Mutating a nanobody against an archaeal PRC-barrel protein

The target was an archaeal PRC-barrel domain protein, or possibly one domain of it: MLVEMTQLVDRDVYTQEGRLLGRVTNVVLDVEGARIDGLYIAEPNALLVEESRSINVPFRWVSAVSDVILLKYFPRRITVKKASAAAKSSETPAAGGHAAQRAA

The starting binder was a nanobody: DVQLVESGGGVVQPGGSLRLSCVASGYDDGVYLVGWYRQAPGKEREKVAHIDDFDSTDYADSAKGRFTISRDESKNTVYLQMNSLRPEDTAAYYCRADDEIFNEYYWGQGTLVTVSS

Structure prediction before any mutation:
């Protein structure tokens, strides 16, 4: 299926349960794989994502792209782990199992 | 914090088998993509296999037909069954858990696999 990038940005995203998750702010690309990695939502529905924290929705979770984007899966609620987000910064693996941010 | 502990590495002859285990703790209500990666000396770390919470699997070409990734939800464990091992499979094997929603990931410490005559 061929999709123009502008067909994704600003689209409303609905969960498999019909709940509005938010609107696509940007699209994350996997340049080496020549594919869409995910959909970035800057201010998702606070009922689904605590504090409306920005999220990336993996593109493999998308079931349909039409007037809206439908997901085949999304967790019932996502909470924010504030200490974890502040403590993790490395893109490469470190001995000891430290958490790291993906390069994005 | 998610913590990952690998085990099951060792020394094995060519044609042998090993099963690696990755035991996770500290999972919250998040959804994680869990995978095995390996790094041979002087080479870049490469993906071997991934499994998600829906048992969807993906394998690198070098692993297809010989390696099987699986998980046991009740033990918070992801396995890599490695069969028909070759000397080129010699590497440090690492478990990684990806929180794709927040673009975060967690590495284990690794387990060594040596395939030699």
């Amino acid at each position: 299926m061929l999709v123009e990038m502008t067909q994704l940005v600003d689209r409303d995203v609905y969960t498999q349960e019909g709940r509005l998750l938010g609107r696509v702010t940007n699209v994350v690309l996997d340049v080496e794989g020549a594919r869409i990695d995910g959909l970035y939502i800057a201010e998702p529905n606070a009922l689904l994502v605590e504090e409306s924290r920005s999220i990336n929705v993996p593109f493999r979770w998308v079931s349909a792209v039409s007037d809206v984007i439908l997901l085949k899966y999304f967790p019932r609620r996502i909470t924010v782990k504030k200490a974890s987000a502040a403590a993790k910064s490395s893109e490469t693996p470190a001995a000891g199992g430290h958490a790291a941010q993906r390069a994005a | 914090d998610v913590q990952l502990v690998e085990s099951g590495g060792g020394v094995v002859q060519p044609g042998g088998s090993l099963r690696l285990s990755c035991v996770a703790s500290g999972y919250d209500d998040g959804v994680y993509l869990v995978g095995w990666y390996r790094q041979a000396p002087g080479k870049e770390r490469e993906k071997v296999a991934h499994i998600d919470d829906f048992d969807s699997t993906d394998y690198a070409d070098s692993a297809k037909g010989r390696f099987t990734i699986s998980r046991d939800e009740s033990k918070n464990t992801v396995y890599l069954q490695m069969n028909s091992l070759r000397p080129e499979d010699t590497a440090a094997y690492y478990c990684r858990a990806d929180d794709e929603i927040f673009n975060e990931y967690y590495w284990g410490q690794g387990t060594l696999v040596t395939v030699s005559s």

The site combined hydrophobic target residues (I55, W61, Y73, P75, I78) with a strand around N56 and the positive charges of R53 and R60. The nanobody's CDR3 loop lay along that strand, with CDR1 and CDR2 nearby, and several binder residues also met the target's alanine-rich C-terminal tail. Numbering is sequential along each chain and follows no antibody scheme. All structures and outcomes were computed, so statements about binding describe predicted interface quality, untested by experiment.

The first mutant was D28→E/F54→L/E100→S/Y106→L. Binder D28, F54 and Y106 had touched target K81, Y73 and K88 respectively, while E100 formed salt bridges with target R60 and R102. Predicted binding was far weaker. The model could not place the nanobody reliably, perhaps partly because serine cannot balance those arginines.

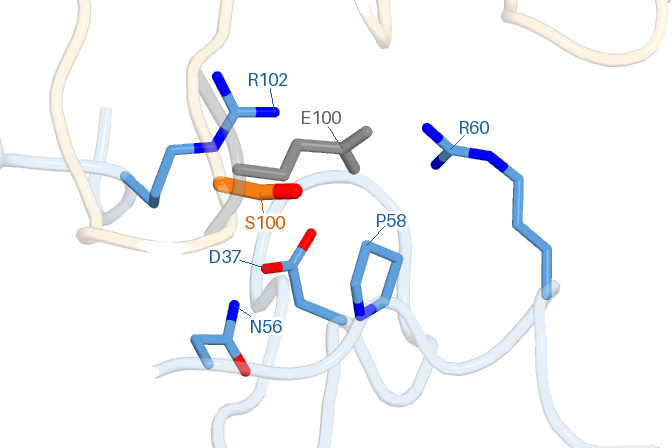
E100→S near target N56, R60 and R102, with the old side chain gray, the new one orange and target residues blue. In every panel, a dashed line is a polar contact in that particular model; a bond that most other predictions lack is treated as absent in the text.

Next came D28→T/D52→G/F54→Y/Y106→N, which revisited three of those positions and replaced D52, another salt-bridge partner of target R60. It was predicted to bind more weakly. The nanobody shifted, G52 made no lasting contact, and the other new residues only grazed the target. Binder D53 took up a bridge to R60, apparently too little compensation.

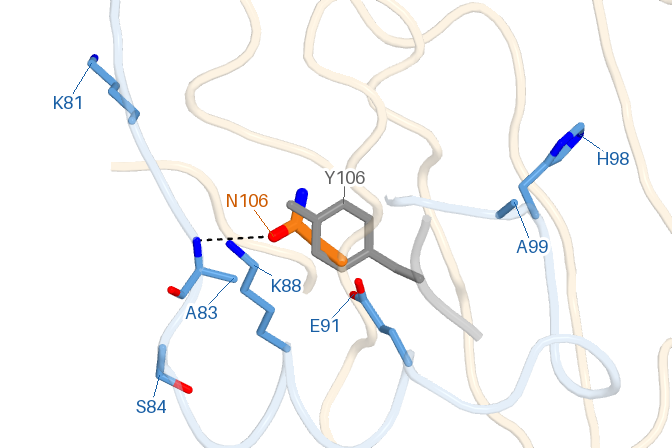
Y106→N with target K88 and E91.

In D28→N/F102→W/Y105→L/Y106→F, the replaced F102 had rested against target R53, I55 and I78, and both tyrosines against the tail. The model judged this mutant far less likely to bind and found no convincing arrangement. Tryptophan may have fitted the phenylalanine's place poorly, though its effect was not isolated.

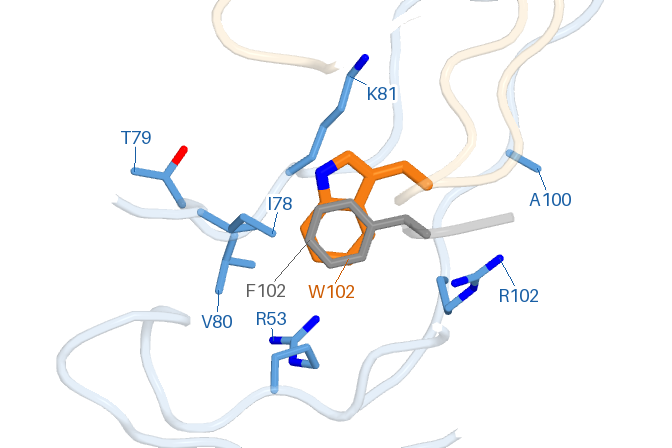
F102→W with target R53, I78 and T79.

D28→S/N103→D/E104→D/Y105→H mostly altered contacts with the tail, where binder N103 shared a backbone hydrogen bond with target R102 and Y105 leaned on Q101 and R102. The combination was predicted to be severely damaging. No dependable structure emerged to explain why.

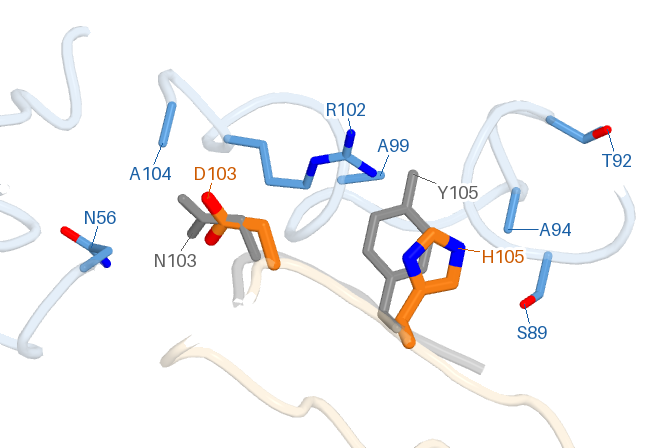
Y105→H and N103→D with target N56, A99 and R102.

E100→Q/I101→Y/F102→W/E104→Q neutralized two acids and enlarged two hydrophobic residues in CDR3. Binder I101 had nestled among target I55, W61 and I78, its backbone hydrogen-bonded to that of N56. Predicted binding fell sharply, and the pose was unresolved. Crowding and lost attraction to target R60 were both plausible causes.

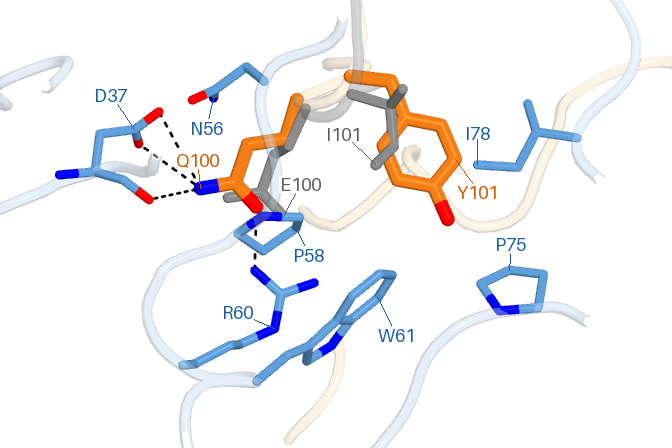
I101→Y and E100→Q with target N56, R60, W61 and I78.

E100→N/I101→T/F102→I/E104→Q changed the same stretch along the target strand, this time shrinking the hydrophobic pair. It too was far less likely to bind, by the model, and gave no trustworthy pose. Less nonpolar surface and less negative charge probably suited this hydrophobic, arginine-edged patch poorly.

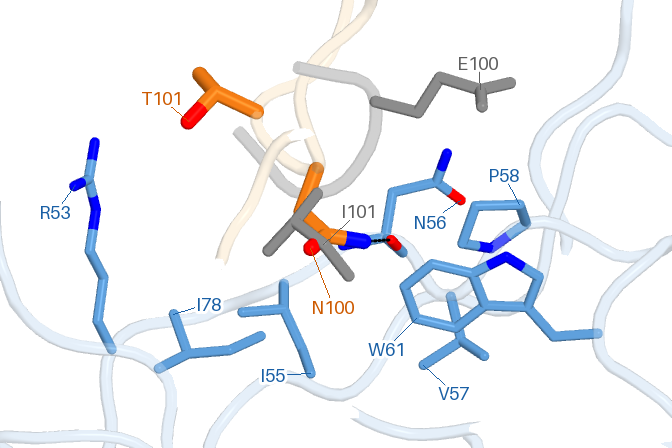
E100→N and I101→T with target I55, N56, W61 and I78.

G30→Y/F54→I, again made from the starting nanobody, replaced a CDR1 glycine that had no stable contact and the CDR2 ring beside target Y73. This mutant was predicted to bind more tightly and became the working design. In an adjusted pose, Y30 lay against target P75 and I78, I54 met R60, and binder D53 gained a salt bridge to R60 and a hydrogen bond to W61. Aromatic rings stack well on proline, making Y30 a plausible contributor, although the two mutations were not tested separately.

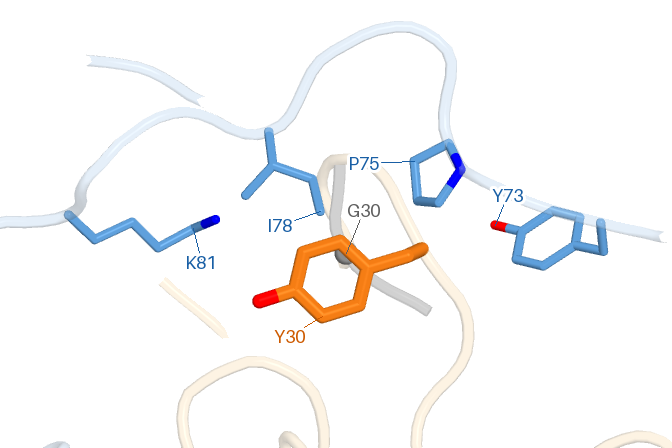
G30→Y with target Y73, P75 and I78.

V31→D/D53→E/I54→F/N103→F followed. Binder V31 and N103 had only brushed the target, while D53 and I54 both engaged target R60. Predicted binding was stronger, and all four mutations were carried forward. F103 now covered target V28, Y40 and N56, and the restored F54 reached R60, W61, K72 and Y73. The longer E53 kept its predecessor's polar bonds and also pressed against target W61, while D31 stayed marginal. As the pose moved, binder D29 gained hydrogen bonds to target T79. The extra surface buried by the two rings may have helped.

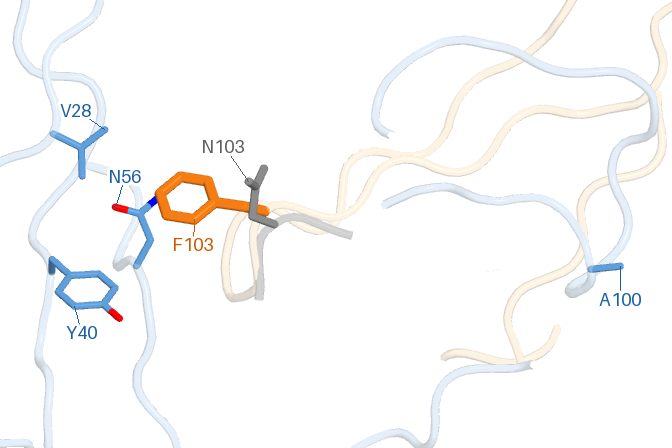
N103→F with target V28, Y40 and N56.

In Y30→F/D99→R/F102→Y/Y105→N, one ring touching target I78 lost a hydroxyl and another gained one; D99 and Y105 had made little or no contact. The mutant was predicted to bind more weakly than the working design. Y102 kept the same partners, but F30 disengaged and binder D29 lost its bonds to target T79. R99 also sat near target K81, suggesting repulsion on top of a loosened CDR1.

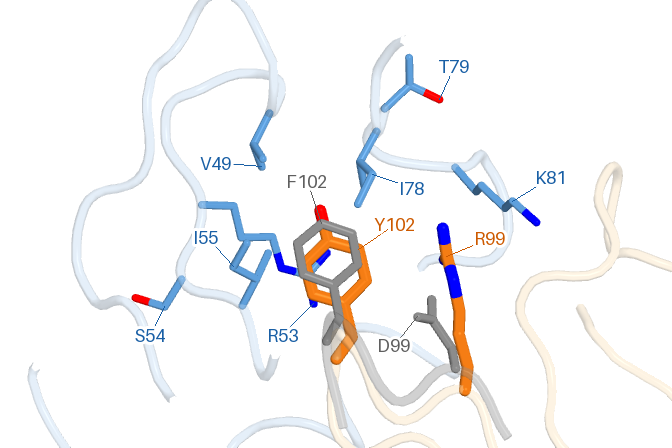
F102→Y and D99→R with target R53, I55, I78 and K81.

D28→T/V34→M/D55→G/D99→L changed four binder residues, none in steady contact with the target. It was predicted to bind far more tightly and became the working design. The new residues made no lasting contacts either, but the pose shifted. Binder Y30 added target W61 and Y73 to its neighbors and D31 gained a backbone hydrogen bond to Y73, while D52 lost its salt bridge to R60. The mutations may have acted through loop shape or the removal of three negative charges; the contacts alone did not settle it.

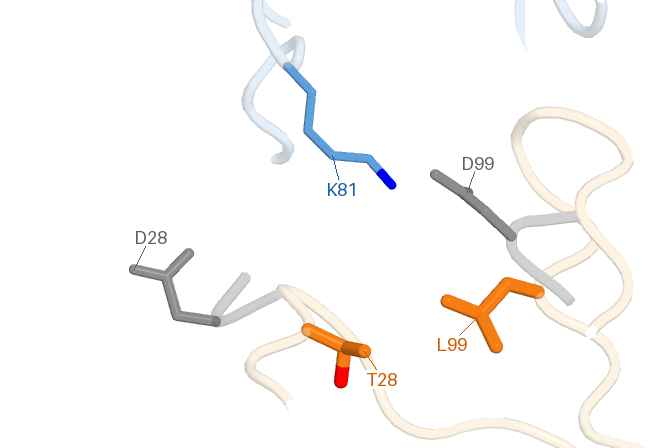
D28→T and D99→L with target K81.

Y30→W/L33→F/F54→S/Y105→Q altered both binder rings that shared target W61 and Y73, along with L33, which leaned on target R60. Predicted binding was much weaker. W30 held only target P75 and I78, F33 merely skimmed R60, and S54 had no stable partner. Serine was probably too small to cover what phenylalanine had, and the larger CDR1 residues brought no extra packing of their own.

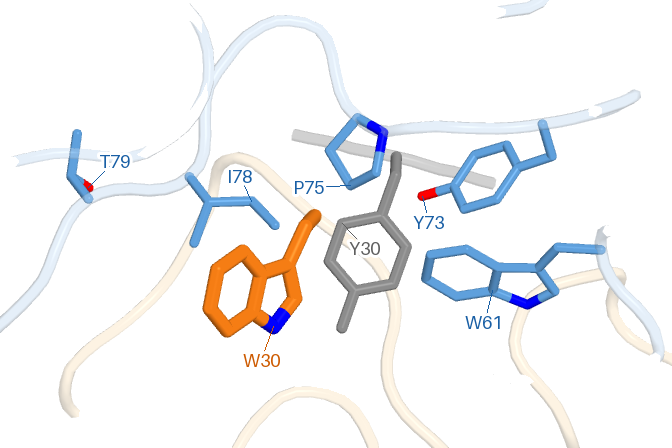
Y30→W with target W61, Y73, P75 and I78.

Y30→G/I101→L/F103→N/E104→P returned two positions to their starting residues, replacing the rings on target P75 and Y40. It also changed I101, beside target W61, and the uninvolved E104. The model rated it far less likely to bind and offered no reliable pose. Besides the missing rings, proline may have strained the CDR3 backbone.

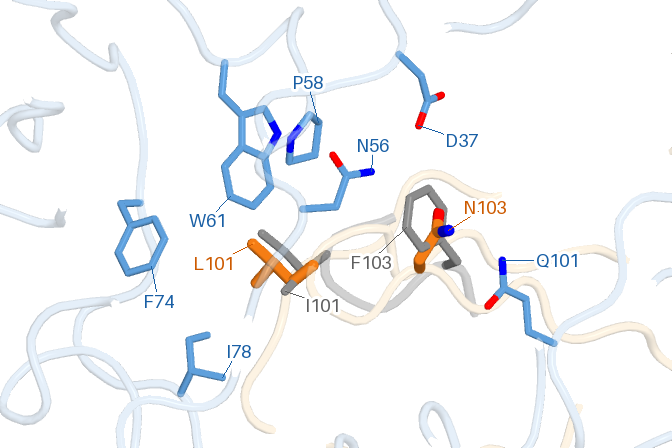
I101→L and F103→N with target N56, W61 and I78.

In F54→Y/I101→L/E104→M/Y105→F, two conservative swaps fell on residues touching target W61, and the others on residues without steady contacts. The set was predicted to be strongly damaging. L101 retained isoleucine's partners and F105 found target R102, but Y54 kept only Y73, and binder Y30 slipped off target W61, Y73 and I78. The loss seemed to lie in CDR1 and CDR2 packing, whichever mutation set it off.

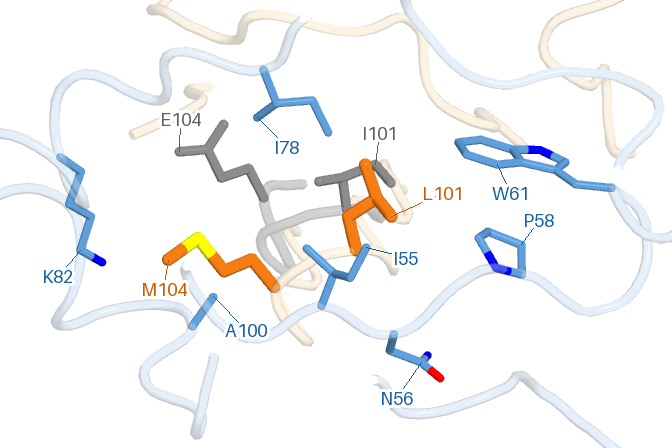
I101→L and E104→M with target I55, N56, W61 and I78.

Y30→I/I101→Y/F102→W/F103→R replaced side chains that together covered target Y40, I55, W61, P75 and I78. It was predicted to bind far more weakly. I30 lost contact, Y101 kept its backbone bond but left target I55 and W61, and W102 traded I55 for T79 and V80. R103 touched only target N56. Binder D52 and E104 formed salt bridges, which apparently could not make up for the poorer hydrophobic fit.

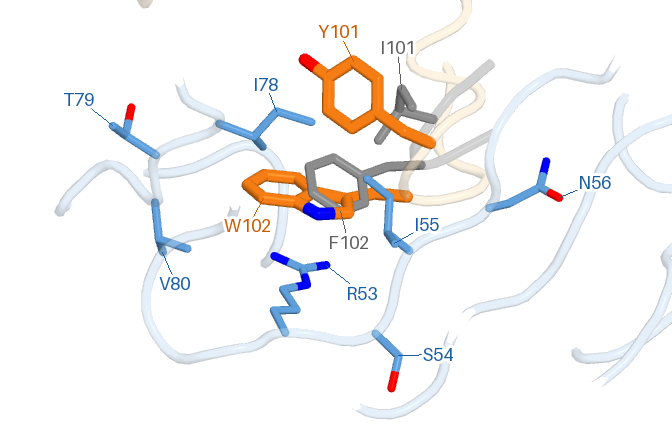
F102→W and I101→Y with target R53, I55, N56 and I78.

L33→H/F54→L/E100→I/Y106→E changed three binder residues around target R60, including the salt-bridging E100, plus a tyrosine by now out of contact. Modelled binding was far weaker, with no credible pose. E100 had sat near the like charge of target D37, but any relief from removing it was presumably outweighed by the disruption around R60.

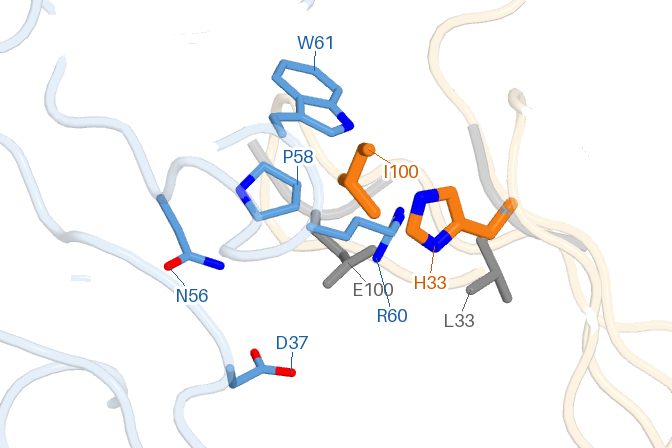
E100→I and L33→H, laid onto the working design's pose, with target D37, P58 and R60.

In D31→S/I101→T/F102→K/Y105→Q, polar residues replaced the CDR3 pair on target I55 and I78, and serine replaced the aspartate on target Y73. This mutant was much less likely to bind, by the model. T101 kept its backbone bond but lost target I55, K102 made only a hydrogen bond to the T79 backbone, and S31 came away. The patch probably needed nonpolar cover that threonine and lysine could not supply.

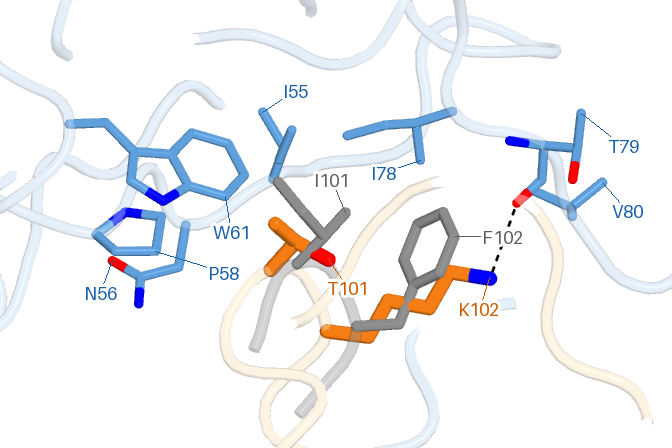
I101→T and F102→K with target I55, W61, I78 and T79.

F54→R/E100→R/F103→H/E104→D put arginines at two positions that touched target R60, and histidine in place of the ring on target V28 and Y40. Predicted binding dropped steeply, and the nanobody's placement was uncertain. Repulsion from R60 was a likely contributor.

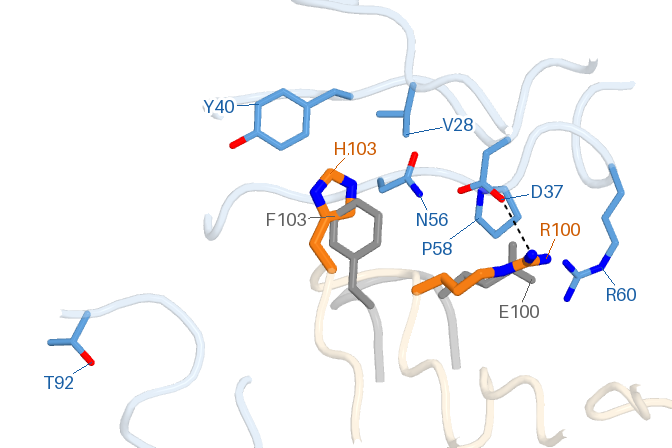
F103→H and E100→R with target V28, Y40 and R60.

The best design overall was therefore the one carrying D28→T/G30→Y/V31→D/V34→M/D53→E/D55→G/D99→L/N103→F. Its interface was modelled with confidence, and it was predicted to bind far more tightly than the starting nanobody.

Its sequence was: DVQLVESGGGVVQPGGSLRLSCVASGYTDYDYLMGWYRQAPGKEREKVAHIDEFGSTDYADSAKGRFTISRDESKNTVYLQMNSLRPEDTAAYYCRADLEIFFEYYWGQGTLVTVSS

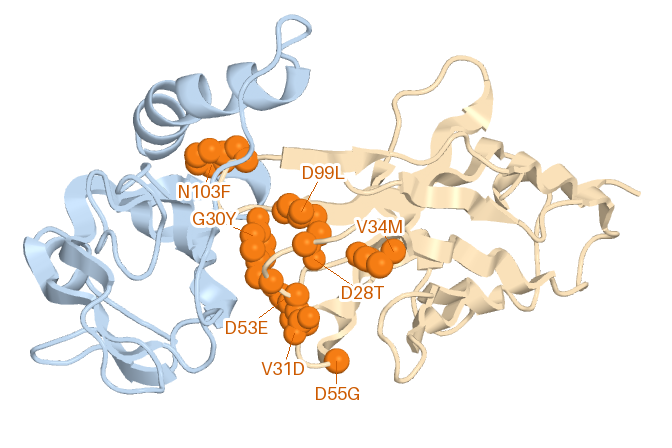
The whole final complex, with the target pale blue, the binder pale orange and side chains that differ from the start as orange spheres.

The predictions favored a binder that covered the target's folded hydrophobic surface, with no need for a firm hold on the tail. In CDR3, that meant an aliphatic I101 among target I55, W61 and I78, with its backbone paired to N56, followed by F102 on R53, I55 and I78, and F103 on V28 and Y40. Binder Y30 and F54 supplied aromatic rings around target W61 and Y73, while D29 and D31 hydrogen-bonded to target T79 and Y73. The binder's acidic E53 and E100 paired with target R60, with L33 packed alongside. Residues outside the interface also appeared to matter, as a group.

The predictions disfavored mutants that removed the acid at binder position 100, put positive charge near target R60 or K81, or made positions 101 and 102 bulkier or more polar. Even conservative changes to Y30 and F54 came with lost contacts. Because every mutant combined several mutations, these preferences remain inferences about the individual positions.